Target, a bacterial DUF5678 domain-containing protein: MLNLTEEQKQNEELARQINREARANPNSPYAGKHVGIVRGQVVAVGDTLDELMDLLEPIEPEPEHRHVVEASADYDTPDYIWRTY

Starting design, a 92-residue minibinder: SSEEYEELVKKMLEFYEEYAKKNKNPTKEEVEKLLEEIRKELKEKGLSLNTIIQVFMRDVREKKKKLDPKQAEILKNFKEEAEEIFKKWMGQ

Modelled complex:
């Protein structure tokens, strides 16, 4: 069993991969969705974060042991006027 | 630990309550200031940004059930602004 930090890094890496793939391919099954990851695997997909969290609860109720990502979010382009940090 | 996340989310909701009492939405800049303080505490305590977003969204949903429509709308606006800021930071 991975320790918590390694578990979180594994989930984060998959989340970044999903984000890159969904942004590069409009036909991705994750495009426009929120994706839930547990133990390095996609386990749930929802239209909103609230929906996703409802789906995750019976699978992995502890937030520290799951990861959420908005698959199509643009994390690379800064907002123009209000990005000061 | 879950207690540390709940304590930080309580601070965020107390911030919201100060504005809700005045029937006001906090500005984007005011929310950003709050969340920068939260981010510093997360870093100091070795806590995850992805985790606190989930705890925050859960606690907000529970609190919304107990609010009148005006307070709930201010909470919704606060939640949406905080979520946008957290998402930007997760990409960094």
């Amino acid at each position: 069993m991975l320790n918590l930090t390694e578990e979180q890094k594994q989930n984060e890496e998959l989340a970044r991969q999903i984000n890159r793939e969904a942004r590069a391919n409009p036909n991705s099954p994750y495009a426009g969705k929120h994706v839930g990851i547990v133990r390095g695997q996609v386990v749930a997909v929802g239209d909103t974060l609230d929906e996703l969290m409802d789906l995750l609860e019976p699978i992995e109720p502890e937030p520290e042991h799951r990861h959420v990502v908005e698959a199509s979010a643009d994390y690379d382009t800064p907002d123009y006027i209000w990005r000061t940090y | 630990s879950s207690e540390e996340y709940e304590e930080l989310v309580k601070k965020m909701l107390e911030f919201y309550e100060e504005y809700a009492k005045k029937n006001k939405n906090p500005t984007k800049e005011e929310v950003e200031k709050l969340l920068e303080e939260i981010r510093k505490e997360l870093k100091e305590k070795g806590l995850s940004l992805n985790t606190i977003i989930q705890v925050f969204m859960r606690d907000v949903r529970e609190k919304k059930k107990k609010l009148d429509p005006k307070q709930a709308e201010i909470l919704k606006n606060f939640k949406e602004e905080a979520e946008e800021i957290f998402k930007k930071w997760m990409g960094q």

The starting design met the target mainly through its third helix. Binder N50 and Q54 hydrogen-bonded to the target segment R66–V68, while binder Y5, T51 and V55 rested against the target loop carrying P63 and E64. Binder M57 and R61 faced a target helix that presents hydrophobic L49 and M53 beside acidic D50 and D54. From the fourth helix, binder K87 and K88 reached target E70 and D79, respectively.

All structures and effects on binding described here were computed, and none was measured. Each trial was built on, and compared with, the best design so far, called the incumbent.

## Trial 1: positions 50 and 54

The binder mutations N50→L and Q54→W were together predicted to be very harmful. In the incumbent, N50 hydrogen-bonded to target H67 and the backbone of V68. Q54 hydrogen-bonded to target R66, including its backbone, and lay against M53, P63 and V68. The variant could not be docked with confidence, so its contacts were unknown. Removing both amides probably dismantled a polar anchor, and tryptophan may also have been too bulky. Neither mutation was kept.

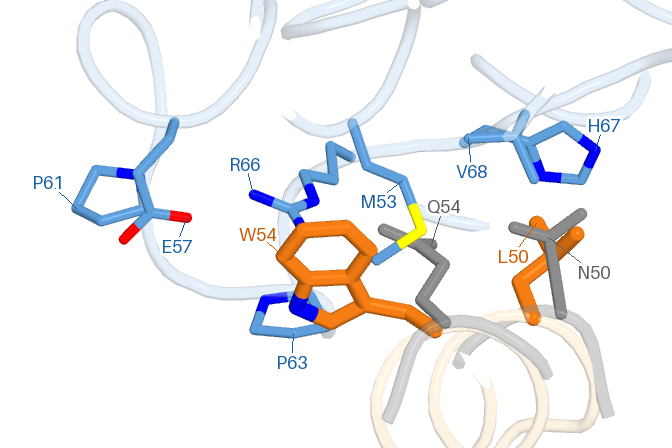
Binder N50→L and Q54→W, laid onto the earlier pose near target M53, P63, R66, H67 and V68, with old side chains in gray, new ones in orange and target residues in blue. In every panel, a dashed line is a polar contact in that particular model; only those that persist from model to model count as bonds in the text.

## Trial 2: positions 32 and 51

Combining E32→L with T51→L was predicted to be harmful, and the incumbent stood. Binder position 32 had no stable contact with the target in either form. T51 had touched both target P63 and E64, whereas L51 reached only E64. The binder shifted, its Y5 left target E64, and its E83 came near the like-charged target D50. Leucine may have been too large to sit against the loop as threonine did, although it was not tested alone.

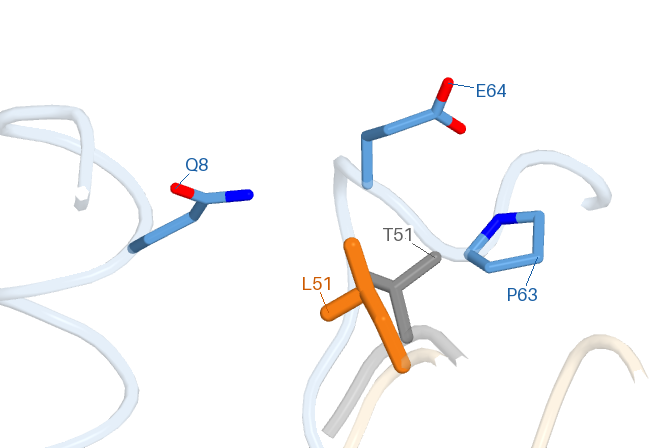
Binder T51→L beside target Q8, P63 and E64.

## Trial 3: position 53

I53→L was predicted to be helpful. The binder's isoleucine had only grazed target L49, but leucine packed against it. Binder E83 also settled against L49, and binder K87 gained a hydrogen bond to target H34. Leucine branches farther from the backbone than isoleucine, which plausibly suited this hydrophobic spot. The variant became the incumbent.

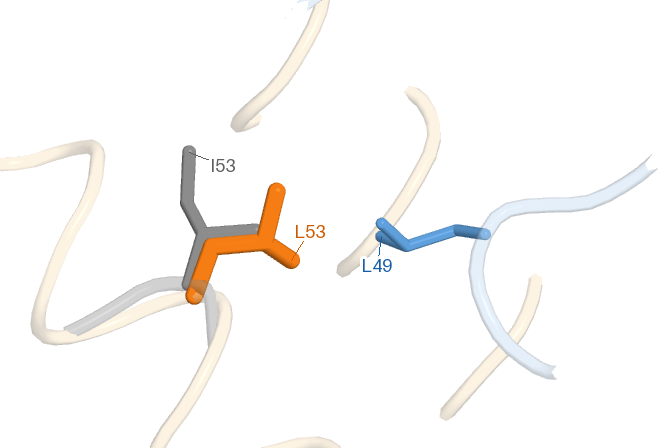
Binder I53→L beside target L49.

## Trial 4: positions 36 and 58

E36→Q with R58→P was predicted to be severely harmful and was discarded. Binder E36 had made no lasting target contact, and R58 had only brushed target M53, P61 and P63. No reliable pose emerged for the variant. The loss of such light contacts seemed an unlikely cause. More probably, proline, which lacks a backbone NH, distorted the helix that carried much of the interface.

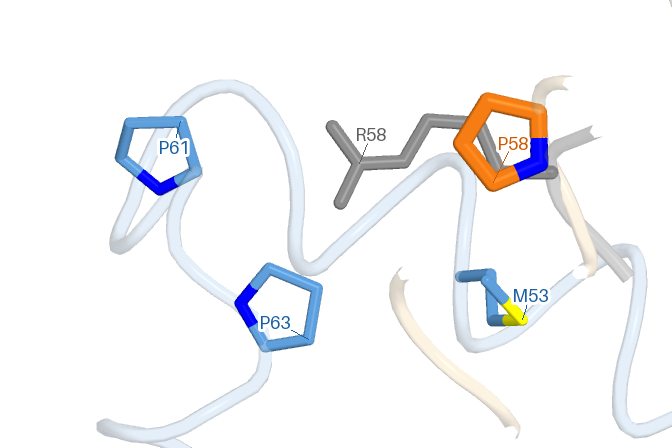
Binder R58→P, laid onto the earlier pose near target M53, P61 and P63.

## Trial 5: position 29

E29→K was predicted to be harmless, with no real gain or loss. Neither side chain engaged the target steadily from this position in the binder's second helix, which probably explains why reversing the charge mattered so little. The incumbent was retained.

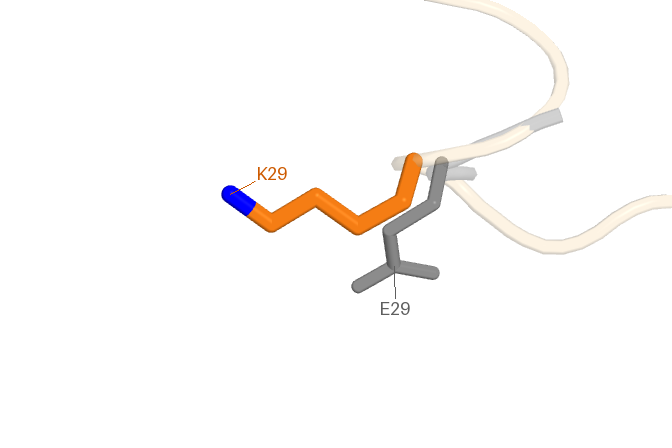
Binder E29→K, with no target residue close enough to be drawn.

## Trial 6: position 50

On its own, N50→L was predicted to be very harmful. Leucine still lay against target H67, but it could not reproduce the asparagine's hydrogen bonds to that residue and to the V68 backbone. Neighboring contacts also gave way: binder Q54 lost its bond to the target R66 backbone, T51 left target P63, and Y5 left target E64. The amide therefore appeared to hold the surrounding interface in register, and this mutation could account for much of the loss in trial 1. N50 was kept.

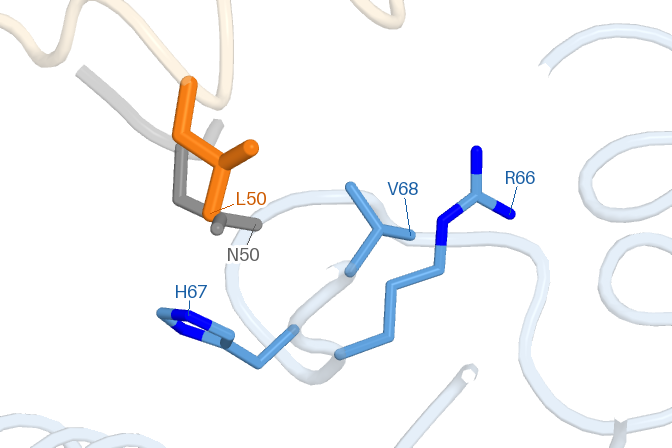
Binder N50→L beside target R66, H67 and V68.

## Trial 7: positions 5 and 61

A strongly harmful effect was predicted for Y5→T with R61→I. Binder Y5 had rested on target E64, while R61 had formed salt bridges with target D50 and D54 and a hydrogen bond to the D50 backbone. Neither replacement held a stable contact, and the binder moved on the target. Its Q54 gained a bond to the target P63 backbone, but this apparently did not make up for losing attachments on both sides of the central hydrogen bonds. The pair was dropped.

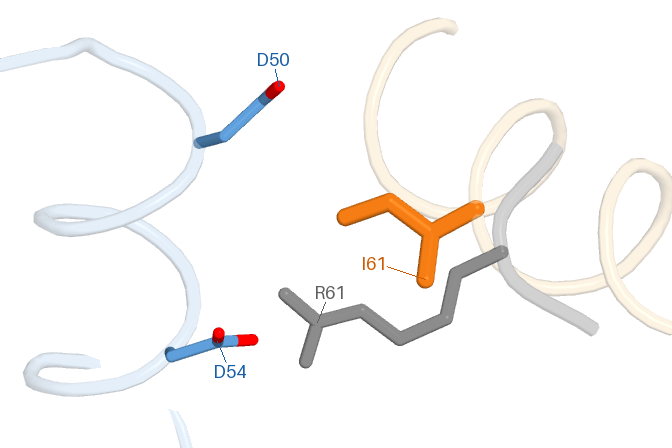
Binder R61→I beside target D50 and D54.

## Trial 8: positions 50 and 83

N50→R and E83→D, made together, were predicted to be very harmful and were not adopted. Binder N50 had bonded to target H67 and V68, and E83 had packed against target L49. The variant gave no trustworthy pose. Arginine can donate hydrogen bonds, but it is much longer than asparagine and probably could not bond from the same place. This agreed with the sensitivity seen in trial 6, although the shorter side chain at 83 may have contributed.

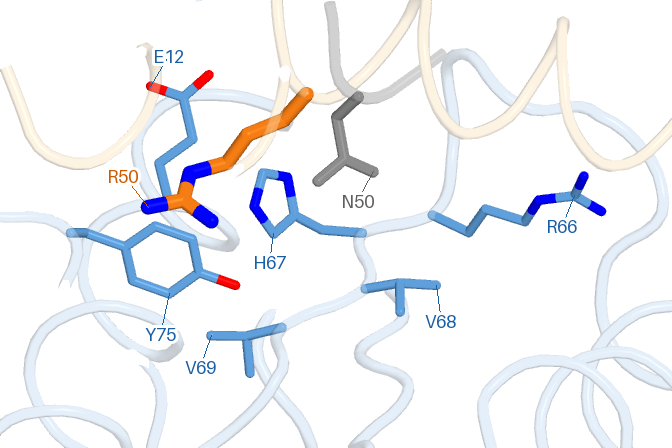
Binder N50→R near target E12, R66, H67, V68, V69 and Y75.

## Trial 9: position 61

R61→I alone was predicted to be harmful, so arginine stayed. Its salt bridges to target D50 and D54 and its bond to the D50 backbone gave way to a glancing contact with D54. A short hydrophobic side chain has little to offer this acidic surface. The loss was smaller than in trial 7, suggesting that Y5→T had added to the damage there.

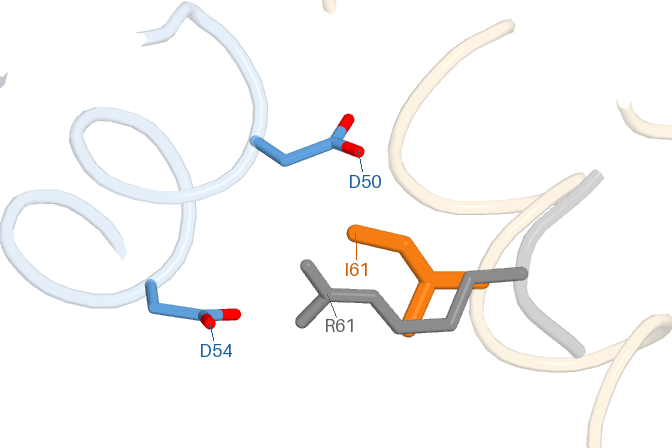
Binder R61→I beside target D50 and D54.

## Trial 10: position 36

The charge reversal E36→K was predicted to be harmless but brought no advantage, leaving the incumbent in place. Neither residue made a persistent contact with the target. Tolerance at this binder position strengthened the inference that proline had caused the loss in trial 4, though glutamine itself was not tested alone.

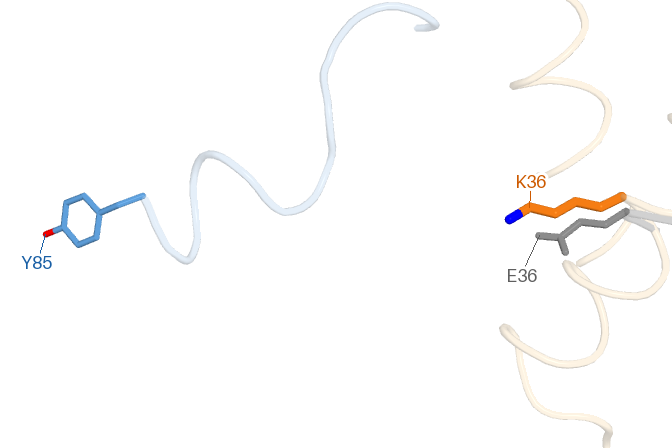
Binder E36→K with target Y85.

## Trial 11: positions 54 and 61

Pairing Q54→V with R61→L was predicted to be highly harmful. Binder V54 still packed against target M53, P63 and V68, but the glutamine's contact and hydrogen bonds with R66 were gone. Binder L61 only skimmed target D54, leaving no salt bridges, and the pose shifted. The loss exceeded that from R61→I alone, which hinted that packing at 54 could not replace hydrogen bonding. Both mutations were rejected.

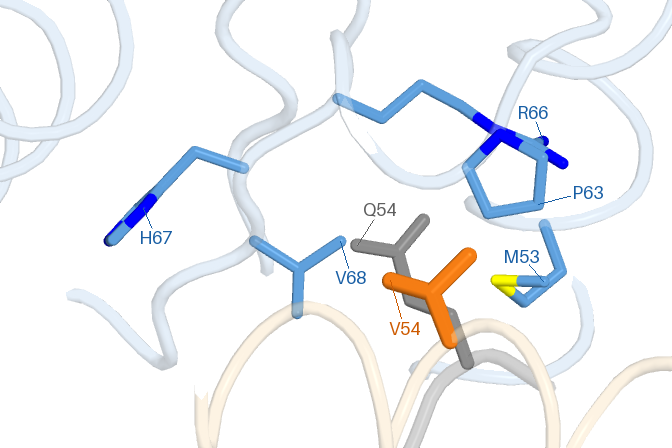
Binder Q54→V among target M53, P63, R66, H67 and V68.

## Trial 12: positions 53 and 61

L53→F with R61→K was predicted to be harmless, leaving the design about level with the incumbent. Binder F53 kept the contact with target L49 and also reached V68. K61 preserved the salt bridge to target D54 but not the links to D50. Binder K79 also lost its salt bridge to target D50, and binder M57 left target M53. Unlike isoleucine or leucine, lysine retained the positive charge at 61, which may explain the tolerance, although gains from phenylalanine could have masked a cost. Neither mutation was carried forward.

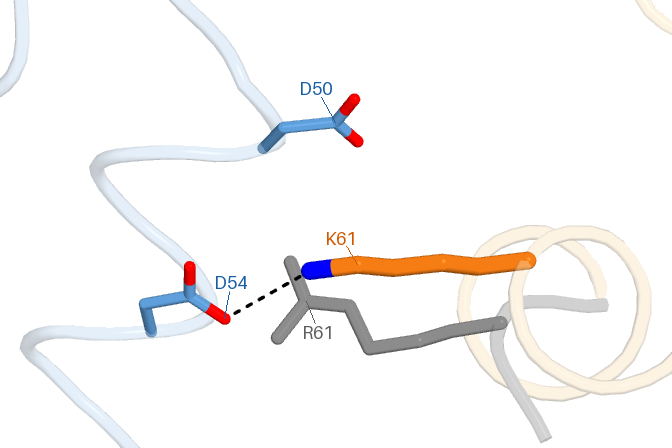
Binder R61→K beside target D50 and D54.

## Trial 13: position 79

For K79→P, the predicted effect was very harmful, and the incumbent remained. Binder K79 had formed a salt bridge with target D50, whereas proline made no stable contact. That bridge had also disappeared in trial 12 without an overall penalty, so disruption of the fourth helix by proline was the likelier main cause.

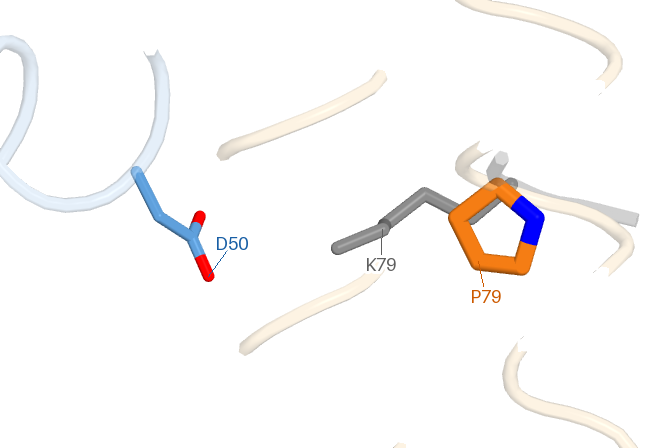
Binder K79→P near target D50.

## Trial 14: positions 83 and 91

Together, E83→I and G91→L were predicted to be helpful. Binder G91 had scarcely reached target Y75, but L91 packed against both Y75 and N19, and its backbone hydrogen-bonded to target R16. Binder I83 touched target L49 more lightly than E83 had, and binder L53 lost its packing there. Elsewhere, binder S1 gained a backbone hydrogen bond to target E64, while binder E84 came near the like-charged target E70.

Leucine plausibly secured the end of the fourth helix where glycine had offered no side chain. Removing a negative charge near target D50 may also have helped, and the two effects were not separated. The variant became the incumbent.

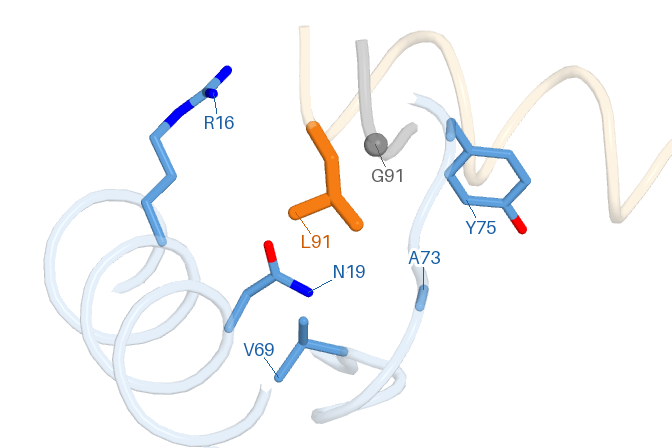
Binder G91→L among target R16, N19, V69, A73 and Y75.

## Trial 15: positions 29 and 32

E29→K combined with E32→Y was predicted to be harmful and was not kept. Neither binder glutamate had steadily touched the target, whereas K29 packed against target Y85 and Y32 against target W82. However, the hydrogen bonds from binder S1 to target E64 and from binder E84 to target Y75 were lost. The new contacts may have come at the expense of established ones. E29→K had been neutral in an earlier incumbent, which cast suspicion on the tyrosine or the combination.

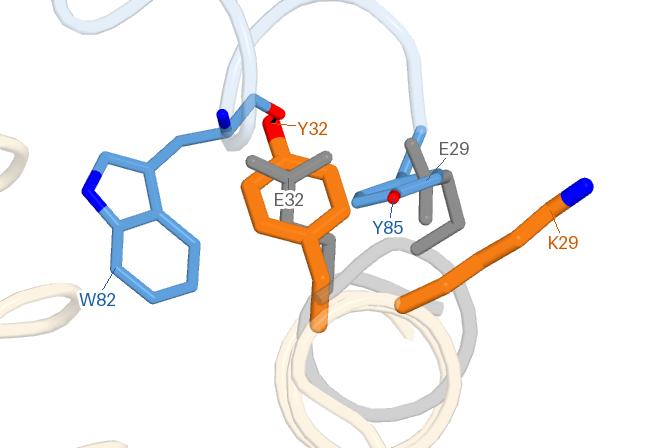
Binder E29→K and E32→Y with target W82 and Y85.

## Trial 16: position 85

The conservative mutation I85→V was predicted to be harmful, and isoleucine was retained. Neither side chain had a stable target contact, so the effect seemed indirect. Binder L53 regained target L49, but the hydrogen bonds from binder E84 to target Y75 and from the binder M90 backbone to target R16 disappeared. The smaller side chain may have loosened the packing that positioned the end of the fourth helix.

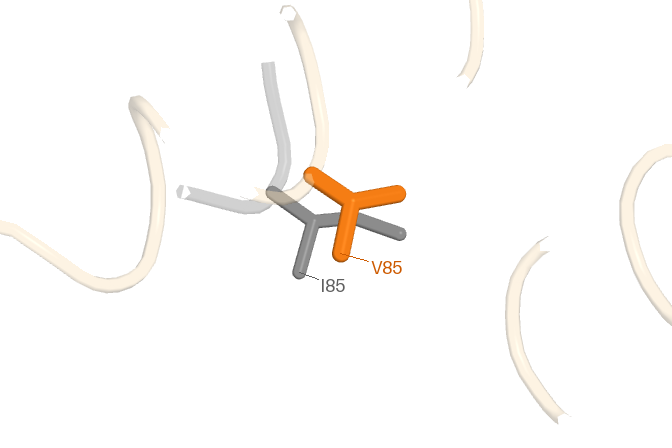
Binder I85→V, with no target residue close enough to be drawn.

## The resulting design

The best design came from trial 14 and carried I53→L, E83→I and G91→L. It had a confidently modelled interface and was predicted to bind far better than the starting design.

Its sequence: SSEEYEELVKKMLEFYEEYAKKNKNPTKEEVEKLLEEIRKELKEKGLSLNTILQVFMRDVREKKKKLDPKQAEILKNFKEEAIEIFKKWMLQ

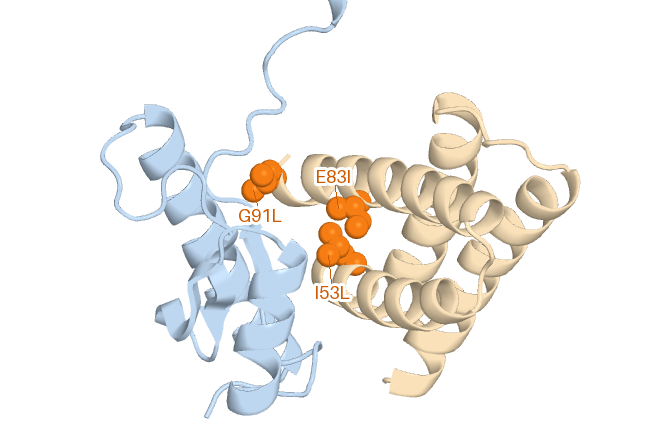
The final complex, with the target in pale blue, the binder in pale orange and side chains that differ from the start as orange spheres.

## What the predictions favored

The predictions favored amide side chains at binder positions 50 and 54, hydrogen-bonded to target R66–V68, and a positive charge at 61 facing target D50 and D54. Around this core, binder Y5, a compact T51 and V55 covered the target P63–E64 loop, and binder M57 lay over target L49 and M53. Leucine was preferred to isoleucine at binder position 53, although its contact with target L49 did not persist. In the fourth helix, the favored design paired I83 with L91, which packed against target N19 and Y75. The binder's terminal backbone bonded to target R16, and its K87 formed a salt bridge with target E70.

The predictions argued against replacing either central amide, placing a hydrophobic residue at 61, putting proline into the interface helices, or shrinking I85. Charge reversals at binder positions 29 and 36 were individually tolerated, but extra contacts from the second helix brought no predicted benefit when established hydrogen bonds were lost alongside them.